Q: The target is a bacterial VOC family protein, with the sequence MSNVSIYLNFMGNAEEAFNYYKKVFKSDFSAPILRMKDIPTQPGMPQLSDAELNKVMHVALPILGGTEIMATDLLESMGHQLIVGNNITISLNPDTKQEADRLYNELAMDGTKNVPPHDEFWGYWGTCKDQFGTQWMFNVSIPTYKK

The starting minibinder is SMDMKKRELAYEVDWKAKSKRQAKRIARRKALKRFRPVKDIRFRNLPTWGLGRLSLAQASFRIGGYQYFALLFINEDKKGKLSASLVVYKVKLN

This is the structural model for those sequences.
Amino acid sequence: MSNVSIYLNFMGNAEEAFNYYKKVFKSDFSAPILRMKDIPTQPGMPQLSDAELNKVMHVALPILGGTEIMATDLLESMGHQLIVGNNITISLNPDTKQEADRLYNELAMDGTKNVPPHDEFWGYWGTCKDQFGTQWMFNVSIPTYKK
Amino acid sequence: SMDMKKRELAYEVDWKAKSKRQAKRIARRKALKRFRPVKDIRFRNLPTWGLGRLSLAQASFRIGGYQYFALLFINEDKKGKLSASLVVYKVKLN
């Protein structure tokens, strides 16, 4: 089955972010966190510091509908730079307004509240940016006619 | 929930491969033979973000009260020769 996943980049705090997301989304990682130190030494790789060896190589968390969010920590020693932009938002489509409110309250708590979920003509809608810079949108669709 | 510190090595094997595709095919065959109740094991590539000439793939499956995760490491040396290592861990589910 074809699917889509979202891969996020962090600069050293992916584990903190994903432990937070695990609690928000009431889920569990699909495997133990894979760290840089778990990777066999490779030719051409710079010697990583002890701090870098503990950073996240890969973490994956299933969220709404079984869609996975994933992450890695970028490494300054590899010349990586993190630029957090505003052009991507992860759309969450919970089943109820109550769940949309809960997710919004948890994700916006130490971030930017933007627009609390409220009734719009297309649905119950809101948006926030969390404390790690990830942008979220919440939409509960207008109920379709039954039968 | 899974605890990294309580993981146990369940299987480990190394071999030389002709290509990354062959390495994944062989890894799946070896894992299916070793963990017979499982009907399908599919490896998903993970990004390595330029960590040397490493390719990394992961598969997961459950048997009984354990979650298994298989890591396939494929290293390409300077001459283009591929070494493959399959390491499978299990973690007890709570």

A: Every structure and outcome here comes from computational prediction rather than measurement.

Q: What does R7→M/L54→K do to the starting design?

A: It is predicted to impair binding. Originally, binder R7 forms a salt bridge with target D38, and L54 packs against target I39 and Q42. The mutant cannot be placed reliably, so its contacts are unknown. Removing a charge pair or putting a charge beside isoleucine could each be costly. The start remains the template.

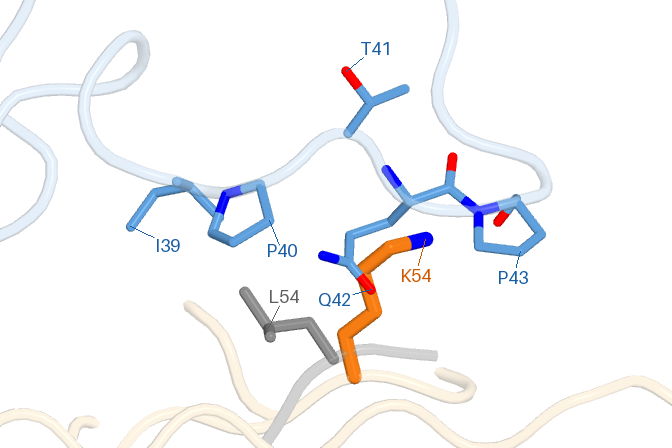
L54→K overlaid on the earlier pose near target I39 and Q42, with the old side chain gray, the new orange and target residues blue. In every panel, a dashed line is a polar contact in that particular model; the discussion ignores those that don't recur across predictions.

Q: How about E12→R/N75→F?

A: This design is predicted to bind much more tightly. Binder N75, on the third strand, only grazes target Q42 and P43, whereas phenylalanine packs against Q42 and M45, plausibly giving that loop a nonpolar face to rest on. R12 brushes target P40, where E12 has no lasting contact. The pose also shifts, so neither mutation can take sole credit. Both enter the template.

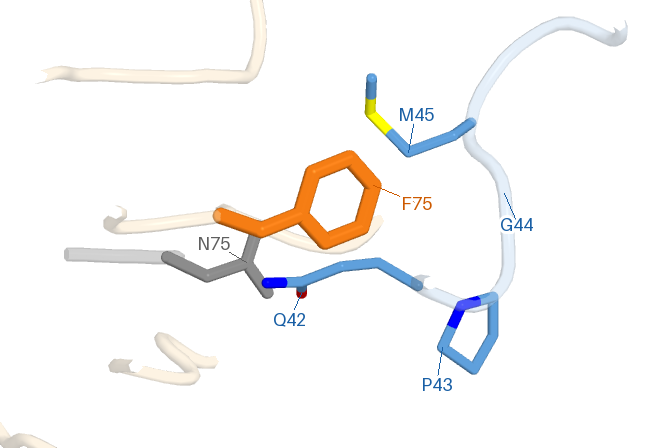
N75→F beside target Q42, P43, G44 and M45.

Q: And R44→M/G50→L?

A: Binding is predicted to weaken. Binder loop residue R44 gives up its salt bridge with target E68, and methionine finds no replacement. L50 reaches target M36, L74 and H80, where glycine skims M78 and H80, but neighboring W49 loses target Y7. The lost charge pair or a less flexible loop may outweigh the added packing.

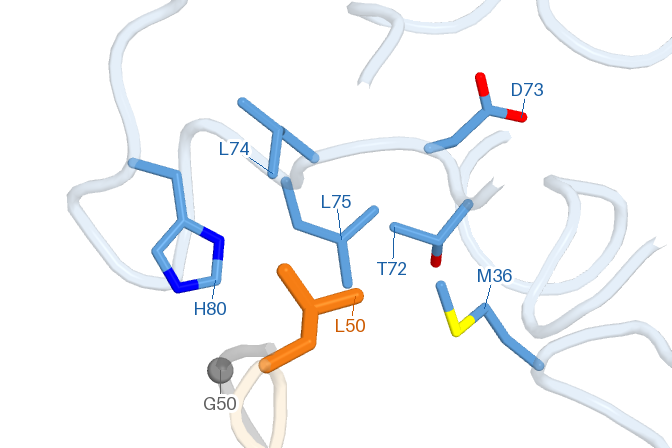
G50→L near target M36, L74 and H80.

Q: What happens with P47→W/F73→V?

A: The pair is predicted to be damaging. In the binder loop, W47 keeps proline's contact with target Y7 and adds T72, but W49 trades target Y7 and its hydrogen bond to H80 for other contacts. On the third strand, V73 still meets target I39 and P40, presumably covering them less fully than phenylalanine. Either change could be responsible.

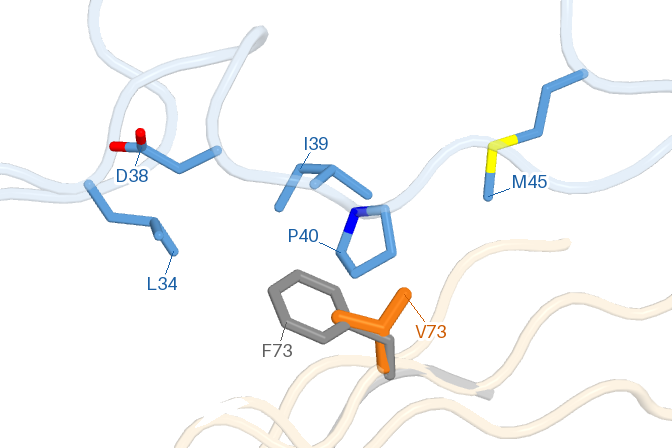
F73→V next to target I39 and P40.

Q: What about M4→I/F75→R?

A: Much weaker binding is predicted. Binder M4, near the N-terminus, lies against target A31 and P32, while isoleucine only grazes I33. R75 retains target Q42 but loses M45, which probably suits an aromatic ring better than a charged group. Nonpolar packing thus shrinks at two places.

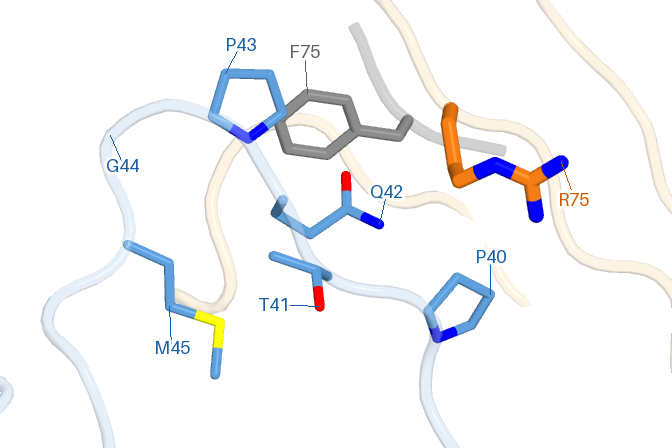
R75 replacing F75 by target Q42 and M45.

Q: How does L56→Y/V87→I fare?

A: It is predicted to be tolerated, with no real gain, so the template stays. On the binder's second strand, tyrosine meets target L34 and M57 just as leucine does. On the fourth, I87 sits more snugly against target P40 than valine. Nearby, binder F73 gains target L34 while L71 loses it, suggesting that packing is mostly redistributed.

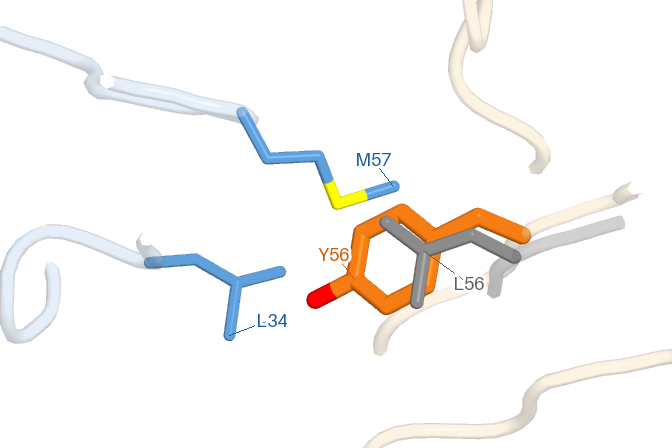
L56→Y with target L34 and M57.

Q: What comes of W49→F/V91→A?

A: The design is predicted to bind more weakly. Binder F49 keeps tryptophan's packing against target Y7 and T72, but the backbone hydrogen bond to H80 disappears. On the fourth strand, A91 loses valine's light touch on target P32. Both side chains shrink, and this comparison cannot say which matters.

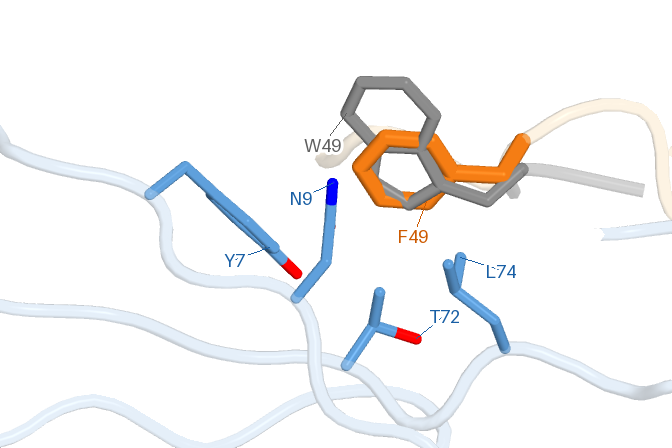
W49→F beside target Y7 and T72.

Q: And M4→F/F75→Y?

A: These mutations are predicted to impair binding. Binder F4 adds target F29 to methionine's A31 and P32. Y75 keeps target Q42 and M45 and forms a hydrogen bond to the G44 backbone. Binder L51 loses target M45, but otherwise the contacts look richer and offer little explanation.

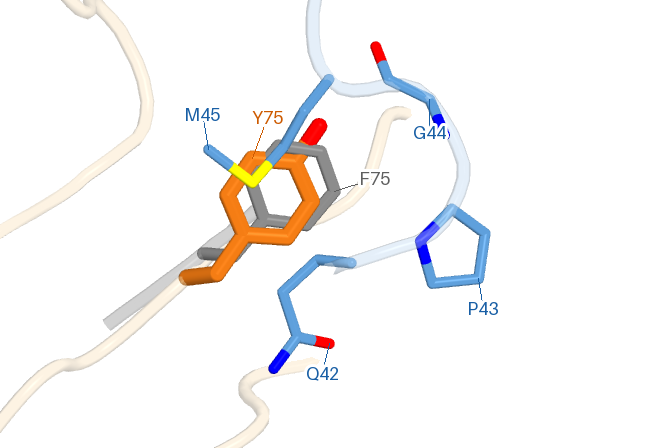
F75→Y along target Q42 to M45.

Q: What about F75→Y/S83→N?

A: Predicted binding is essentially unchanged. Binder Y75 adds hydrogen bonds to the backbone of target G44 and M45, and N83, on the fourth strand, packs against target Q42, which serine only brushes. Meanwhile, binder W49 loses its bond to target H80, and L51 loses M45. Tyrosine seems acceptable, casting some suspicion on M4→F in the previous design. The template keeps F75.

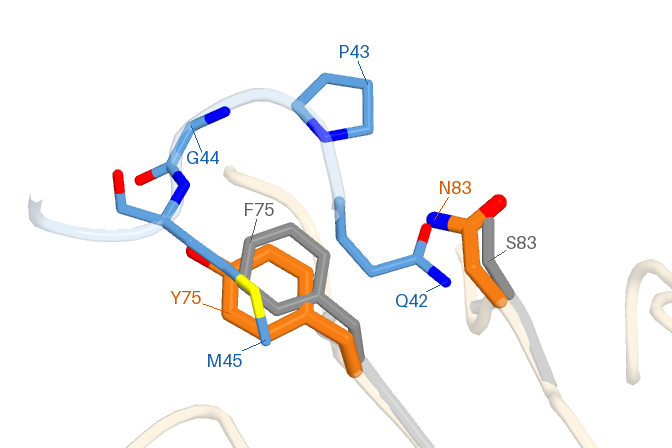
F75→Y/S83→N near target Q42, G44 and M45.

Q: What does M2→Y/L56→M do?

A: It is predicted to weaken binding. Binder Y2 forms a hydrogen bond to the backbone of target F29, which methionine just skims. M56 keeps leucine's target partners, L34 and M57, while binder R7 slips off target P32. The cause is unclear, though an exposed hydrogen bond may add little because water competes for it.

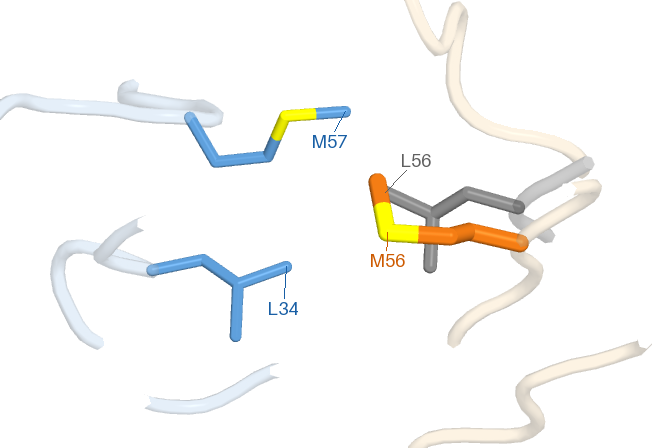
L56→M against target L34 and M57.

Q: How about W49→F/Y89→W?

A: This combination is predicted to improve binding. Binder Y89, on the fourth strand, has no lasting target contact, but the larger tryptophan reaches P32, L34 and D38. Binder R7 also gains a hydrogen bond to the backbone of target I33. F49 again keeps target Y7 and T72 without the H80 bond. Since W49→F also appears in a design predicted to be weaker, W89 covering proline and leucine is the likelier source of the gain, though it is never tested alone. Both mutations join the template.

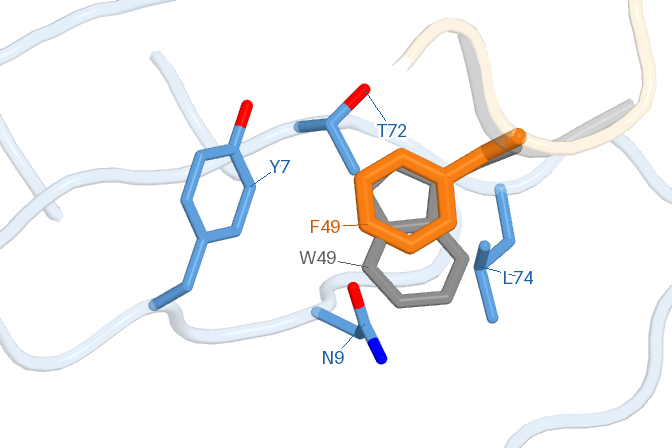
W49→F near target Y7, N9, T72 and L74.

Q: What happens with F69→L/V91→Q?

A: The design is predicted to bind far more weakly. On the third strand, binder F69 covers target A31 and P32, whereas leucine reaches only P32. Q91 loses valine's slight contact with that proline. Binder M4 also leaves target A31, and R7 loses P32 and its bond to I33. A nonpolar cluster seems to loosen, despite gains elsewhere.

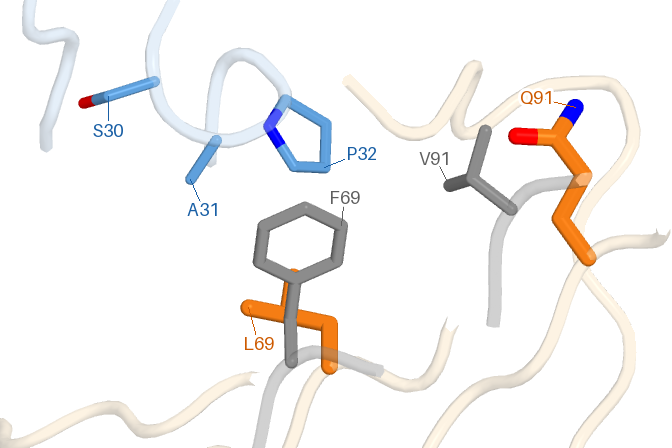
F69→L/V91→Q by target S30, A31 and P32.

Q: And Q58→E/L93→I?

A: The pair is predicted to be neutral. On the second strand, binder Q58 grazes target A31, and glutamate grazes target H58 instead. Neither leucine nor isoleucine at binder position 93 holds a target contact. Both positions appear peripheral, and the template is unchanged.

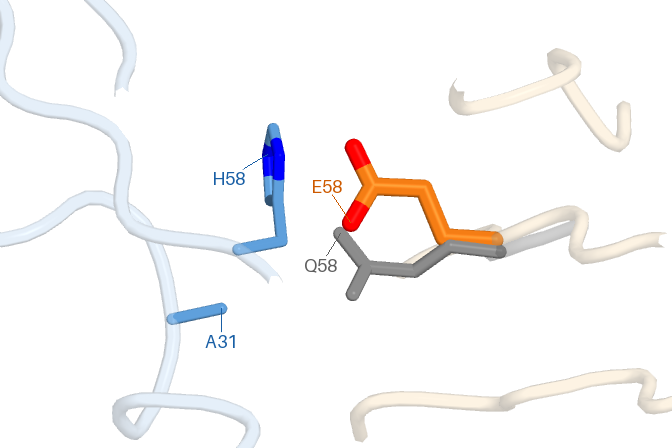
Q58→E near target A31 and H58.

Q: How does F49→L/F73→Q fare?

A: It is predicted to be very damaging. Binder L49 leaves target Y7 but touches M36, M57, T72, L75 and H80, regaining the backbone bond to H80. Q73 keeps target P40 and hydrogen bonds to its backbone, but loses I39. Binder R7 also loses its bond to target I33. The new contacts apparently cannot replace aromatic packing, although the two mutations cannot be separated.

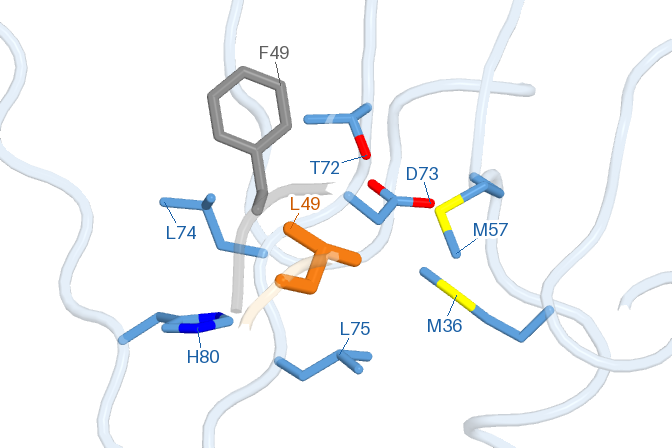
F49→L among target M36, M57, T72, L75 and H80.

Q: What about Q22→E/Q58→E?

A: No appreciable change in binding is predicted. Binder position 22, in the first helix, makes no lasting target contact as glutamine or glutamate. E58 again swaps a light touch on target A31 for one on H58. Negative charge seems harmless at these spots, and neither mutation is kept.

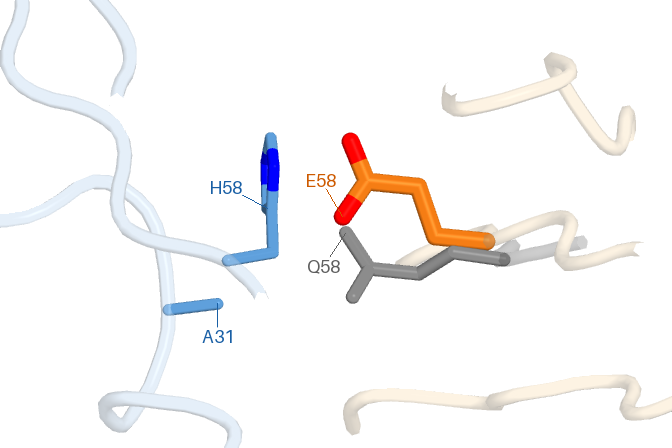
Q58→E with target A31 and H58.

Q: And F69→Y/F75→Y?

A: Both together are predicted to be tolerated, without improving on the template. The binder's rings keep their target partners, A31 and P32 for Y69 and Q42 and M45 for Y75, while adding hydrogen bonds to the backbone of target S30 and G44, respectively. Those bonds may only repay the cost of taking the hydroxyls out of water.

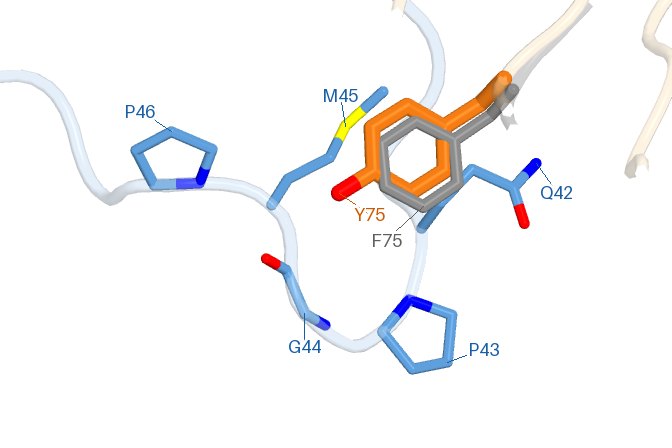
F75→Y beside target Q42, G44 and M45.

Q: Which design is best overall?

A: The template carrying E12→R/W49→F/N75→F/Y89→W, which has a confidently modelled interface and is predicted to bind much more tightly than the start. Its sequence is SMDMKKRELAYRVDWKAKSKRQAKRIARRKALKRFRPVKDIRFRNLPTFGLGRLSLAQASFRIGGYQYFALLFIFEDKKGKLSASLVVWKVKLN

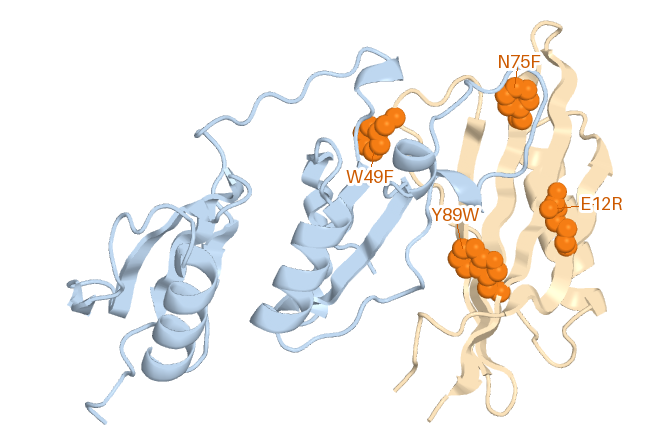
The final complex, with the target pale blue, the binder pale orange and side chains differing from the start as orange spheres.

Q: What does this target want from a binder?

A: The predictions favor broad nonpolar packing along target A31 to M45, though paired mutations make each preference an inference. On the binder's strands, that means phenylalanine or tyrosine at 69 for target A31 and P32, tryptophan at 89 for P32, L34 and D38, phenylalanine at 73 for I39 and P40, and phenylalanine or tyrosine at 75 for Q42 and M45. Binder L54 and leucine or tyrosine at 56 extend this surface to target I39, L34 and M57.

In the binder's loops, the predictions favor an aromatic residue at 49 for target Y7 and T72, flanked by P47 and G50, and methionine at 4 for target A31 and P32. Binder R7 is worth keeping for target D38, and possibly R44 for E68.

They disfavor shrinking the rings at binder positions 69 and 73, placing charge at 54 or 75, and trading nonpolar packing for hydrogen bonds.